Designing a minibinder for a MarR family transcriptional regulator

The site on this MarR family transcriptional regulator posed a problem of mixed chemistry. Leucines and prolines offered nonpolar surface, but they lay among hydroxyl groups and charges of both signs. A binder had to cover the nonpolar parts while giving the polar groups suitable partners.

Target sequence: MHSTQSPKSANTAGASRRSPPDWLQLDQQLCFALYASSLAMTKLYKPLLAPLGLTYPQYLVMLVLWEQDGISVSALGQRLSLDSGTLTPLLKRLEAAALISRQRAKDDERRVDIGLTPAGKALRAQAKSIPHELACASACSLEEISSLTKRLHALRLELSKAQASD

Starting binder, 63 residues: GLSRKEQKAELRRIMDPIFDEMNKIFDELGDYIDDDDEGLEAYEEALDNYVLFKMPYNRYMAL

Predicted starting complex, target first:
Amino acid sequence: MHSTQSPKSANTAGASRRSPPDWLQLDQQLCFALYASSLAMTKLYKPLLAPLGLTYPQYLVMLVLWEQDGISVSALGQRLSLDSGTLTPLLKRLEAAALISRQRAKDDERRVDIGLTPAGKALRAQAKSIPHELACASACSLEEISSLTKRLHALRLELSKAQASD
Amino acid sequence: GLSRKEQKAELRRIMDPIFDEMNKIFDELGDYIDDDDEGLEAYEEALDNYVLFKMPYNRYMAL
Repeated sequence: MHSTQSPKSANTAGASRRSPPDWLQLDQQLCFALYASSLAMTKLYKPLLAPLGLTYPQYLVMLVLWEQDGISVSALGQRLSLDSGTLTPLLKRLEAAALISRQRAKDDERRVDIGLTPAGKALRAQAKSIPHELACASACSLEEISSLTKRLHALRLELSKAQASD
Repeated sequence: GLSRKEQKAELRRIMDPIFDEMNKIFDELGDYIDDDDEGLEAYEEALDNYVLFKMPYNRYMAL
């Protein structure tokens, strides 16, 4: 229903030299652009994360823990869309790096809680450079990255509404 | 034909044993890999790719 743009204000007559895009070209496909950008972003993170000793999925885990130290494995999985069986080997790598510890909760032996070690807490300060380094590597300002992130969240919400018939 | 819920249930039936085995393999192999092993980088790359696949799969299955 809602068009995001209208060219009519710019084109009062046949004086315009711009032809409309051919929307059946691959470069005009938003879905492919999002997919390709996601792959490119992941590859861009690899050299940025190497000095921290993190892979990208490990970095995502650390981001959650820096927000919520002491989170359960189940809650971490909900944040990352991962089951505990998939998380276990990932968490073992972080534990081997001495960045986290896993502890069974005293009040519920079935719950495993994840805590940051002093090294894991200190790593956050080193990670603060990552957003700036990403901006430099992508030729985007931090403002552009923030704006794009907000617009993608809004798009995801609207796409979910379009699928409400399921 | 199958409804969307029935299709997802059939996919889980097929895929869950595969994912259980993959989880076991990564967990067990990780116990044998040490920090000095030449295979550590390959192991971590494979694990990362598996994790990055499971995220959208789990989101799709939750819809």

All structures and outcomes here were computed, with the effect of each replacement judged from the predicted interface and never measured.

In the starting model, the binder's second helix ran across target P57, L82 and P89. Its first helix and the following loop presented acidic side chains to target K92 and R93. Each trial was compared with the baseline, meaning the best design up to that point.

Trial 1. F26Y/L52F changed binder F26, which rested on target P89 from the first helix, and L52, which lay against target Y56 and P57 from the second. The variant was predicted to bind far worse. It could not be placed on the target with confidence, so its contacts were unknown. A ring at 52 may have been too bulky, or the new hydroxyl at 26 may have suited a nonpolar contact poorly.

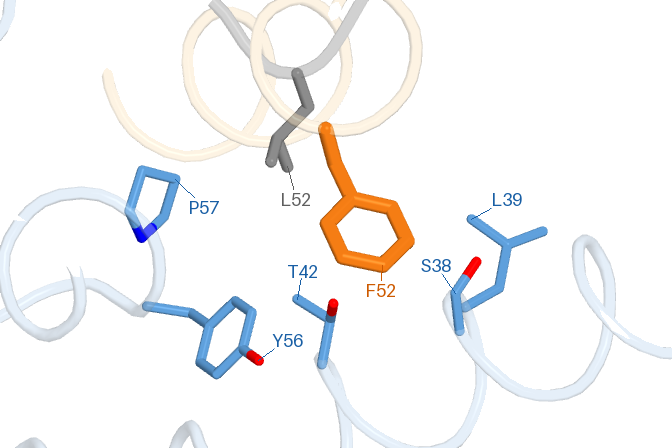
L52F near target T42, Y56 and P57, with the old side chain gray, the new one orange and target residues blue. Only one of the repeated predictions is pictured each time, with dashes for its possible hydrogen bonds; the discussion ignores those that don't recur across predictions.

Trial 2. D31E/D35W replaced the binder aspartates that formed salt bridges with target K92 and R93, respectively. Predicted affinity fell sharply, and no reliable complex emerged. Glutamate kept the charge at 31, whereas tryptophan removed it from loop position 35 and added bulk. That made D35W the likelier cause, although the two were not separated.

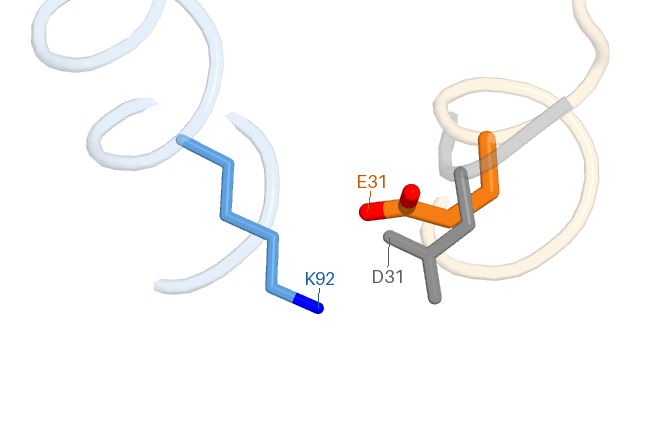
D31E beside target K92.

Trial 3. D48S/K54R altered the second helix. Binder D48 had touched target P57 and hydrogen-bonded to T55, while binder K54 had paired with target D83 and hydrogen-bonded to T86. Predicted binding was improved, and both replacements entered the baseline. S48 kept only the P57 contact, and R54 retained the lysine's interactions. Nearby, binder E44 packed against target R93, and binder E45 gained a salt bridge to target K46. Serine may have spared the cost of burying a charge beside proline, and arginine's broad guanidinium group may have spanned D83 and T86 better. Neither could be credited alone.

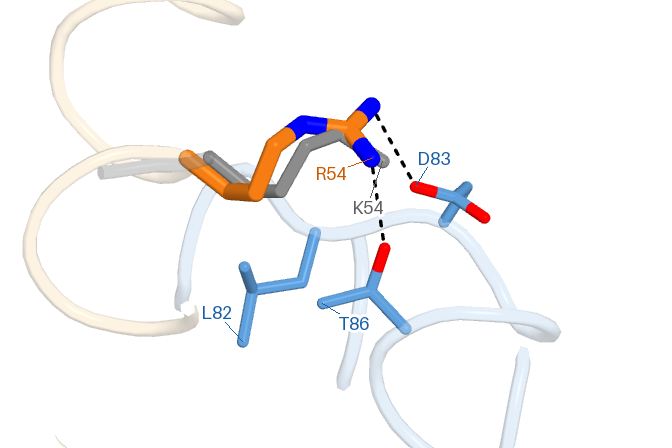
K54R with target L82, D83 and T86.

Trial 4. Y32E replaced a tyrosine in the binder's first helix that had no consistent contact with the target. The change was computed to be favorable and was carried forward. E32 made no lasting contact either, so the interface did not explain the gain. Extra negative charge on the part of the binder near target K92 and R93 was one possible reason.

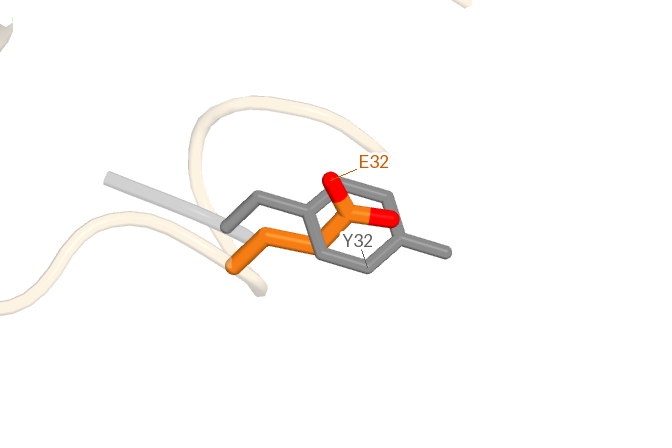
Y32E, with no target residue close enough to be drawn.

Trial 5. L40R/L52M changed binder L40, which only grazed target R93, and L52, the partner of target Y56 and P57. Predicted binding was essentially unchanged, and the baseline stayed. R40 remained at the margin, M52 kept the leucine's contacts, and binder S48 now touched target T55. Flexible, nonpolar methionine appeared to be an adequate substitute for leucine.

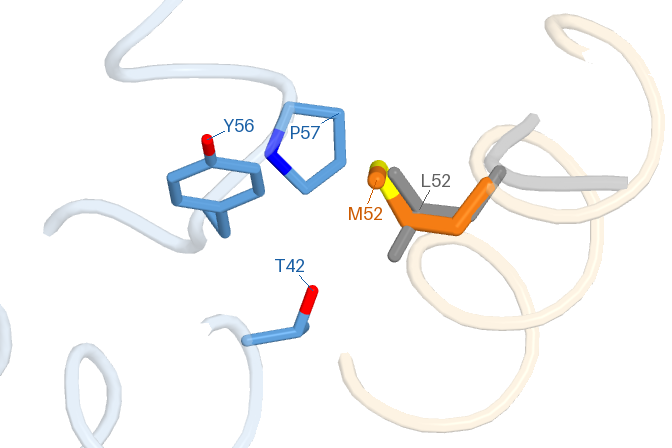
L52M with target T42, Y56 and P57.

Trial 6. E44S/L52Y again changed the binder leucine on target Y56 and P57. It also replaced binder E44, which hydrogen-bonded to target Q58 and lay along R93 in a salt bridge. This pair was predicted to bind much worse and gave no dependable binding mode. Serine lacked the reach and charge to serve the same partners. Tyrosine may also have crowded the space that leucine and methionine had fitted, as suspected for phenylalanine in trial 1.

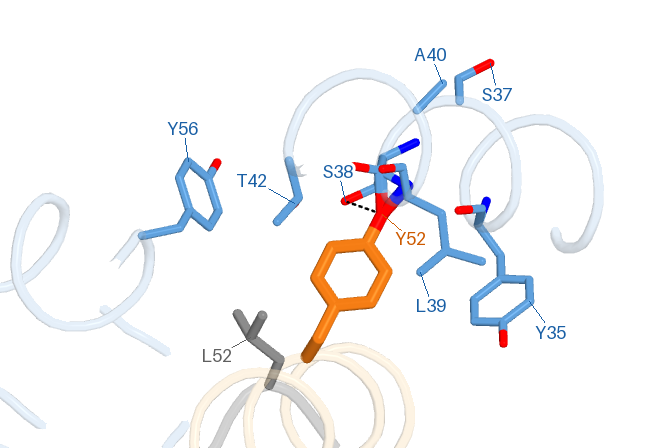
L52Y with nearby target residues, including S38, L39, T42 and Y56.

Trial 7. V51W/M55I changed neighboring turns of the second helix, where binder V51 sat against target P57 and L82, and binder M55 against target L60, L80 and L82. The combination was computed to be strongly unfavorable, leaving the binder's position uncertain. Tryptophan was plausibly too large for a central space filled by valine, though this trial alone could not clear the isoleucine.

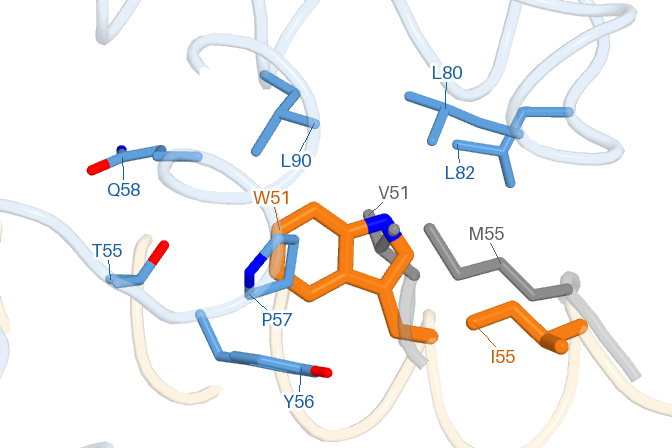
V51W/M55I overlaid on the baseline pose, with target residues including P57, L80, L82 and L90.

Trial 8. R54Y replaced the binder arginine that formed a salt bridge with target D83 and a hydrogen bond with T86. A large drop in predicted affinity followed. Y54 touched target L82 and T86 and hydrogen-bonded to D83, but the salt bridge and the hydrogen bond to T86 were gone. Binder Y50 also lost its contact with T86. A neutral hydrogen bond seemed a poor substitute for a positive charge here.

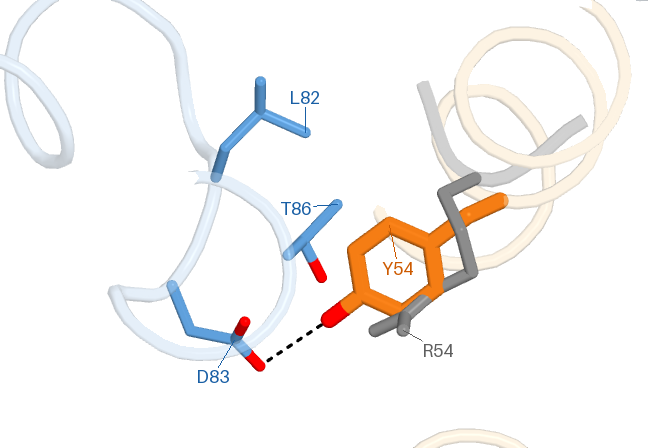
R54Y with target L82, D83 and T86, the baseline binder overlaid on the variant's pose.

Trial 9. D35H/L47W changed binder D35, the loop partner of target R93, and binder L47, which lay on target P89 and L90. Predicted binding was greatly reduced. H35 made no persistent contact, and W47 touched target T86 and P89 but not L90. Binder F26 came off P89, and binder Y43 and E44 stopped packing against R93, although E44 gained contact with target T55. The large ring may have wedged the surfaces apart, with the lost salt bridge possibly adding to the cost.

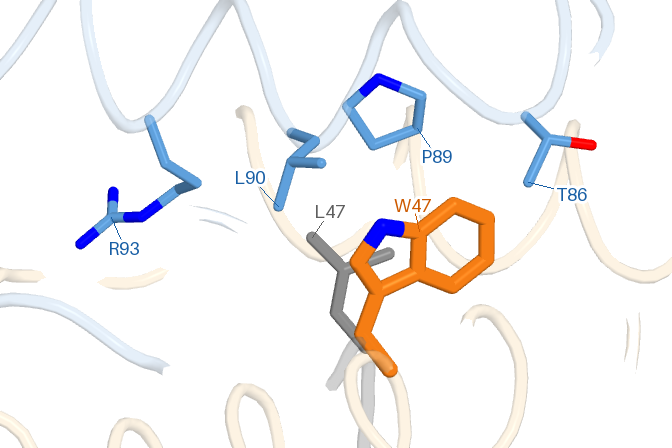
L47W with target T86, P89, L90 and R93.

Trial 10. L47V/R54A shortened both the binder leucine on target P89 and L90 and the binder arginine serving target D83 and T86. The variant was predicted to bind far worse, and no trustworthy complex was obtained. Losing the charge at 54 might have been enough, given trial 8. Valine may also have fallen short of L90, but its effect was not isolated.

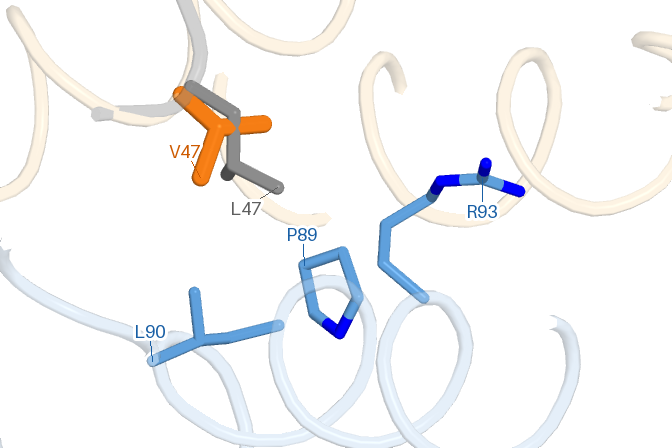
L47V overlaid on the baseline pose, with target P89, L90 and R93.

Trial 11. M55I was tried alone, replacing the binder methionine that reached target L60, L80 and L82. Predicted affinity held about level, so the baseline was kept. The shorter, branched isoleucine touched only L82, which suggested that nonpolar cover of this leucine was sufficient. The result also pointed to V51W as the main source of the loss in trial 7.

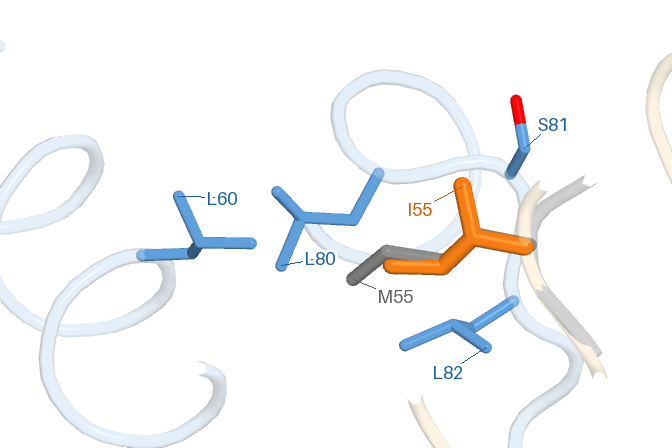
M55I with target L60, L80, S81 and L82.

Trial 12. M55N put an amide in place of the same binder methionine, facing target L60, L80 and L82. This was computed to be highly unfavorable. The binder adopted a different pose, in which N55 had no stable target contact. Since isoleucine had been tolerated, polarity was the likely problem, as leucine side chains offer an amide no hydrogen bonds to replace those it makes with water.

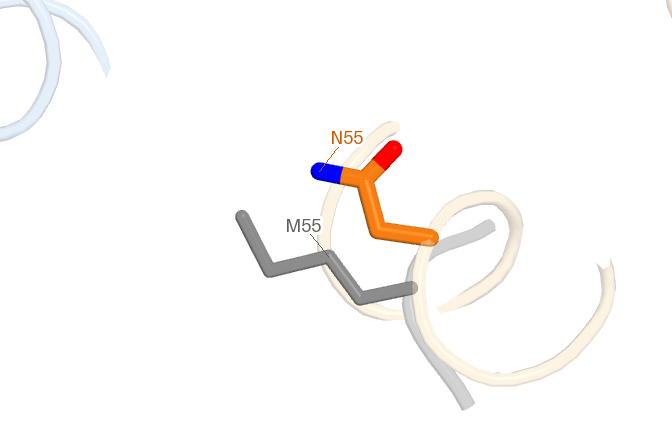
M55N with the baseline binder overlaid on the variant's pose and no target residue close enough to be drawn.

Trial 13. L40F/L52K replaced binder L40, at the fringe of target R93, and binder L52, against target Y56 and P57. Predicted affinity fell steeply, and the binder's placement was unresolved. Lysine at 52 would have brought a charge into a largely nonpolar contact, making it the stronger suspect. A contribution from F40 could not be excluded.

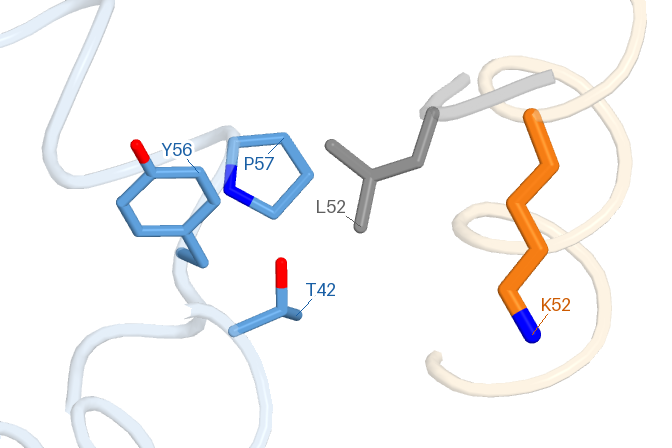
L52K overlaid on the baseline pose, with target T42, Y56 and P57.

Trial 14. D31V/L40D changed binder D31, which paired with target K92, and binder L40, which lightly brushed target R93. The pair was predicted to bind much worse, with no credible pose to inspect. Valine could not keep the salt bridge, and an acid near R93 evidently did not compensate. Both new residues also form helices less readily than leucine, so the binder's own structure may have suffered.

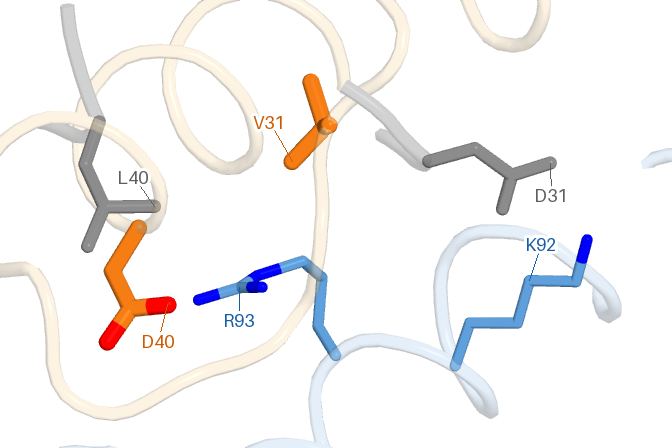
D31V/L40D overlaid on the baseline pose, with target K92 and R93.

Trial 15. R59I/L63I altered the binder's C-terminal end. Binder R59 had touched target S81 while lying close to the like charge of target R156, and binder L63 had made only a glancing contact with target Q163. Predicted affinity rose, and the variant became the baseline. I59 kept the S81 contact, while I63 had no regular partner. Binder S48 gained contact with target T55, and binder M55 lost contact with target L80. Relief of repulsion from R156 was a plausible reason for the gain, though R59I was not tested alone.

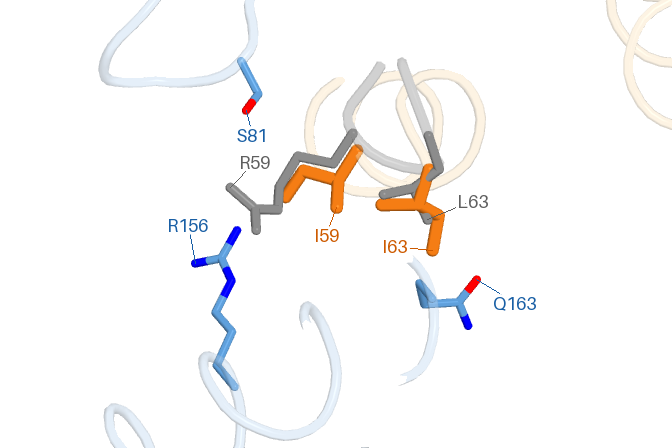
R59I/L63I with target S81, R156 and Q163.

Trial 16. N23D replaced an asparagine in the binder's first helix that rested on target G85 and hydrogen-bonded to target D83 and T86. Predicted binding was reduced, and the replacement was dropped. D23 still touched G85 and hydrogen-bonded to T86, including its backbone, but the bond to D83 disappeared. Aspartate lacked the amide's hydrogen-bond donor and probably repelled D83.

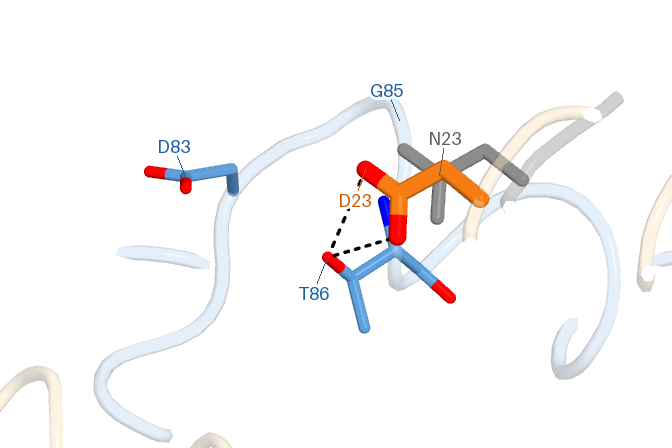
N23D with target D83, G85 and T86.

Trial 17. R54L exchanged the binder arginine paired with target D83 and T86 for a nonpolar side chain. The replacement was computed to be strongly unfavorable. L54 still touched T86 but made no polar interactions, and binder Y50 again lost its T86 contact. Together with the tyrosine and alanine variants, this suggested that position 54 needed a positive charge and that packing alone was insufficient.

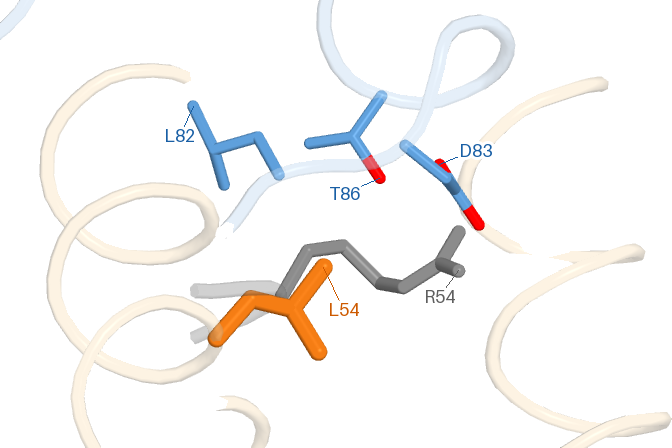
R54L with target L82, D83 and T86.

The best design overall came from trial 15 and carried Y32E/D48S/K54R/R59I/L63I. It was predicted to bind far better than the starting design, with a confidently modelled interface.

Final binder: GLSRKEQKAELRRIMDPIFDEMNKIFDELGDEIDDDDEGLEAYEEALSNYVLFRMPYNIYMAI

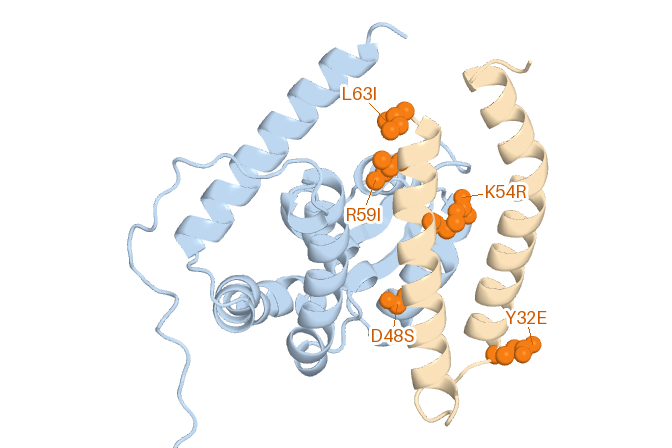
The final complex, with the target pale blue, the binder pale orange and side chains that differ from the start shown as orange spheres.

For this target, the predictions favored a closely fitted nonpolar stripe along the binder's second helix. Binder L47 covered target P89 and L90, V51 met P57, L82 and L90, and L52 lay on Y56 and P57, while F26 reached P89 from the first helix. Methionine was tolerated at binder position 52, and methionine or isoleucine suited 55. The predictions argued against a polar residue at 55 and, less directly because the replacements came in pairs, against rings at 47, 51 and 52 or a charge at 52.

Around that stripe, the predictions favored matching the target's charges locally. Target D83 and T86 were best served by a positive side chain at binder position 54, arginine in the best design, and by a neutral amide at 23, where an acid was unfavorable. Binder D27 and D31 paired with target K92, D35 and E44 with R93, and E45 with K46. Every variant that removed the acid at 31, 35 or 44 was predicted to bind far worse, although each carried a second change. More tentatively, the predictions favored a small neutral residue at binder position 48, glutamate at the noncontacting position 32, and no positive charge at 59, near target R156.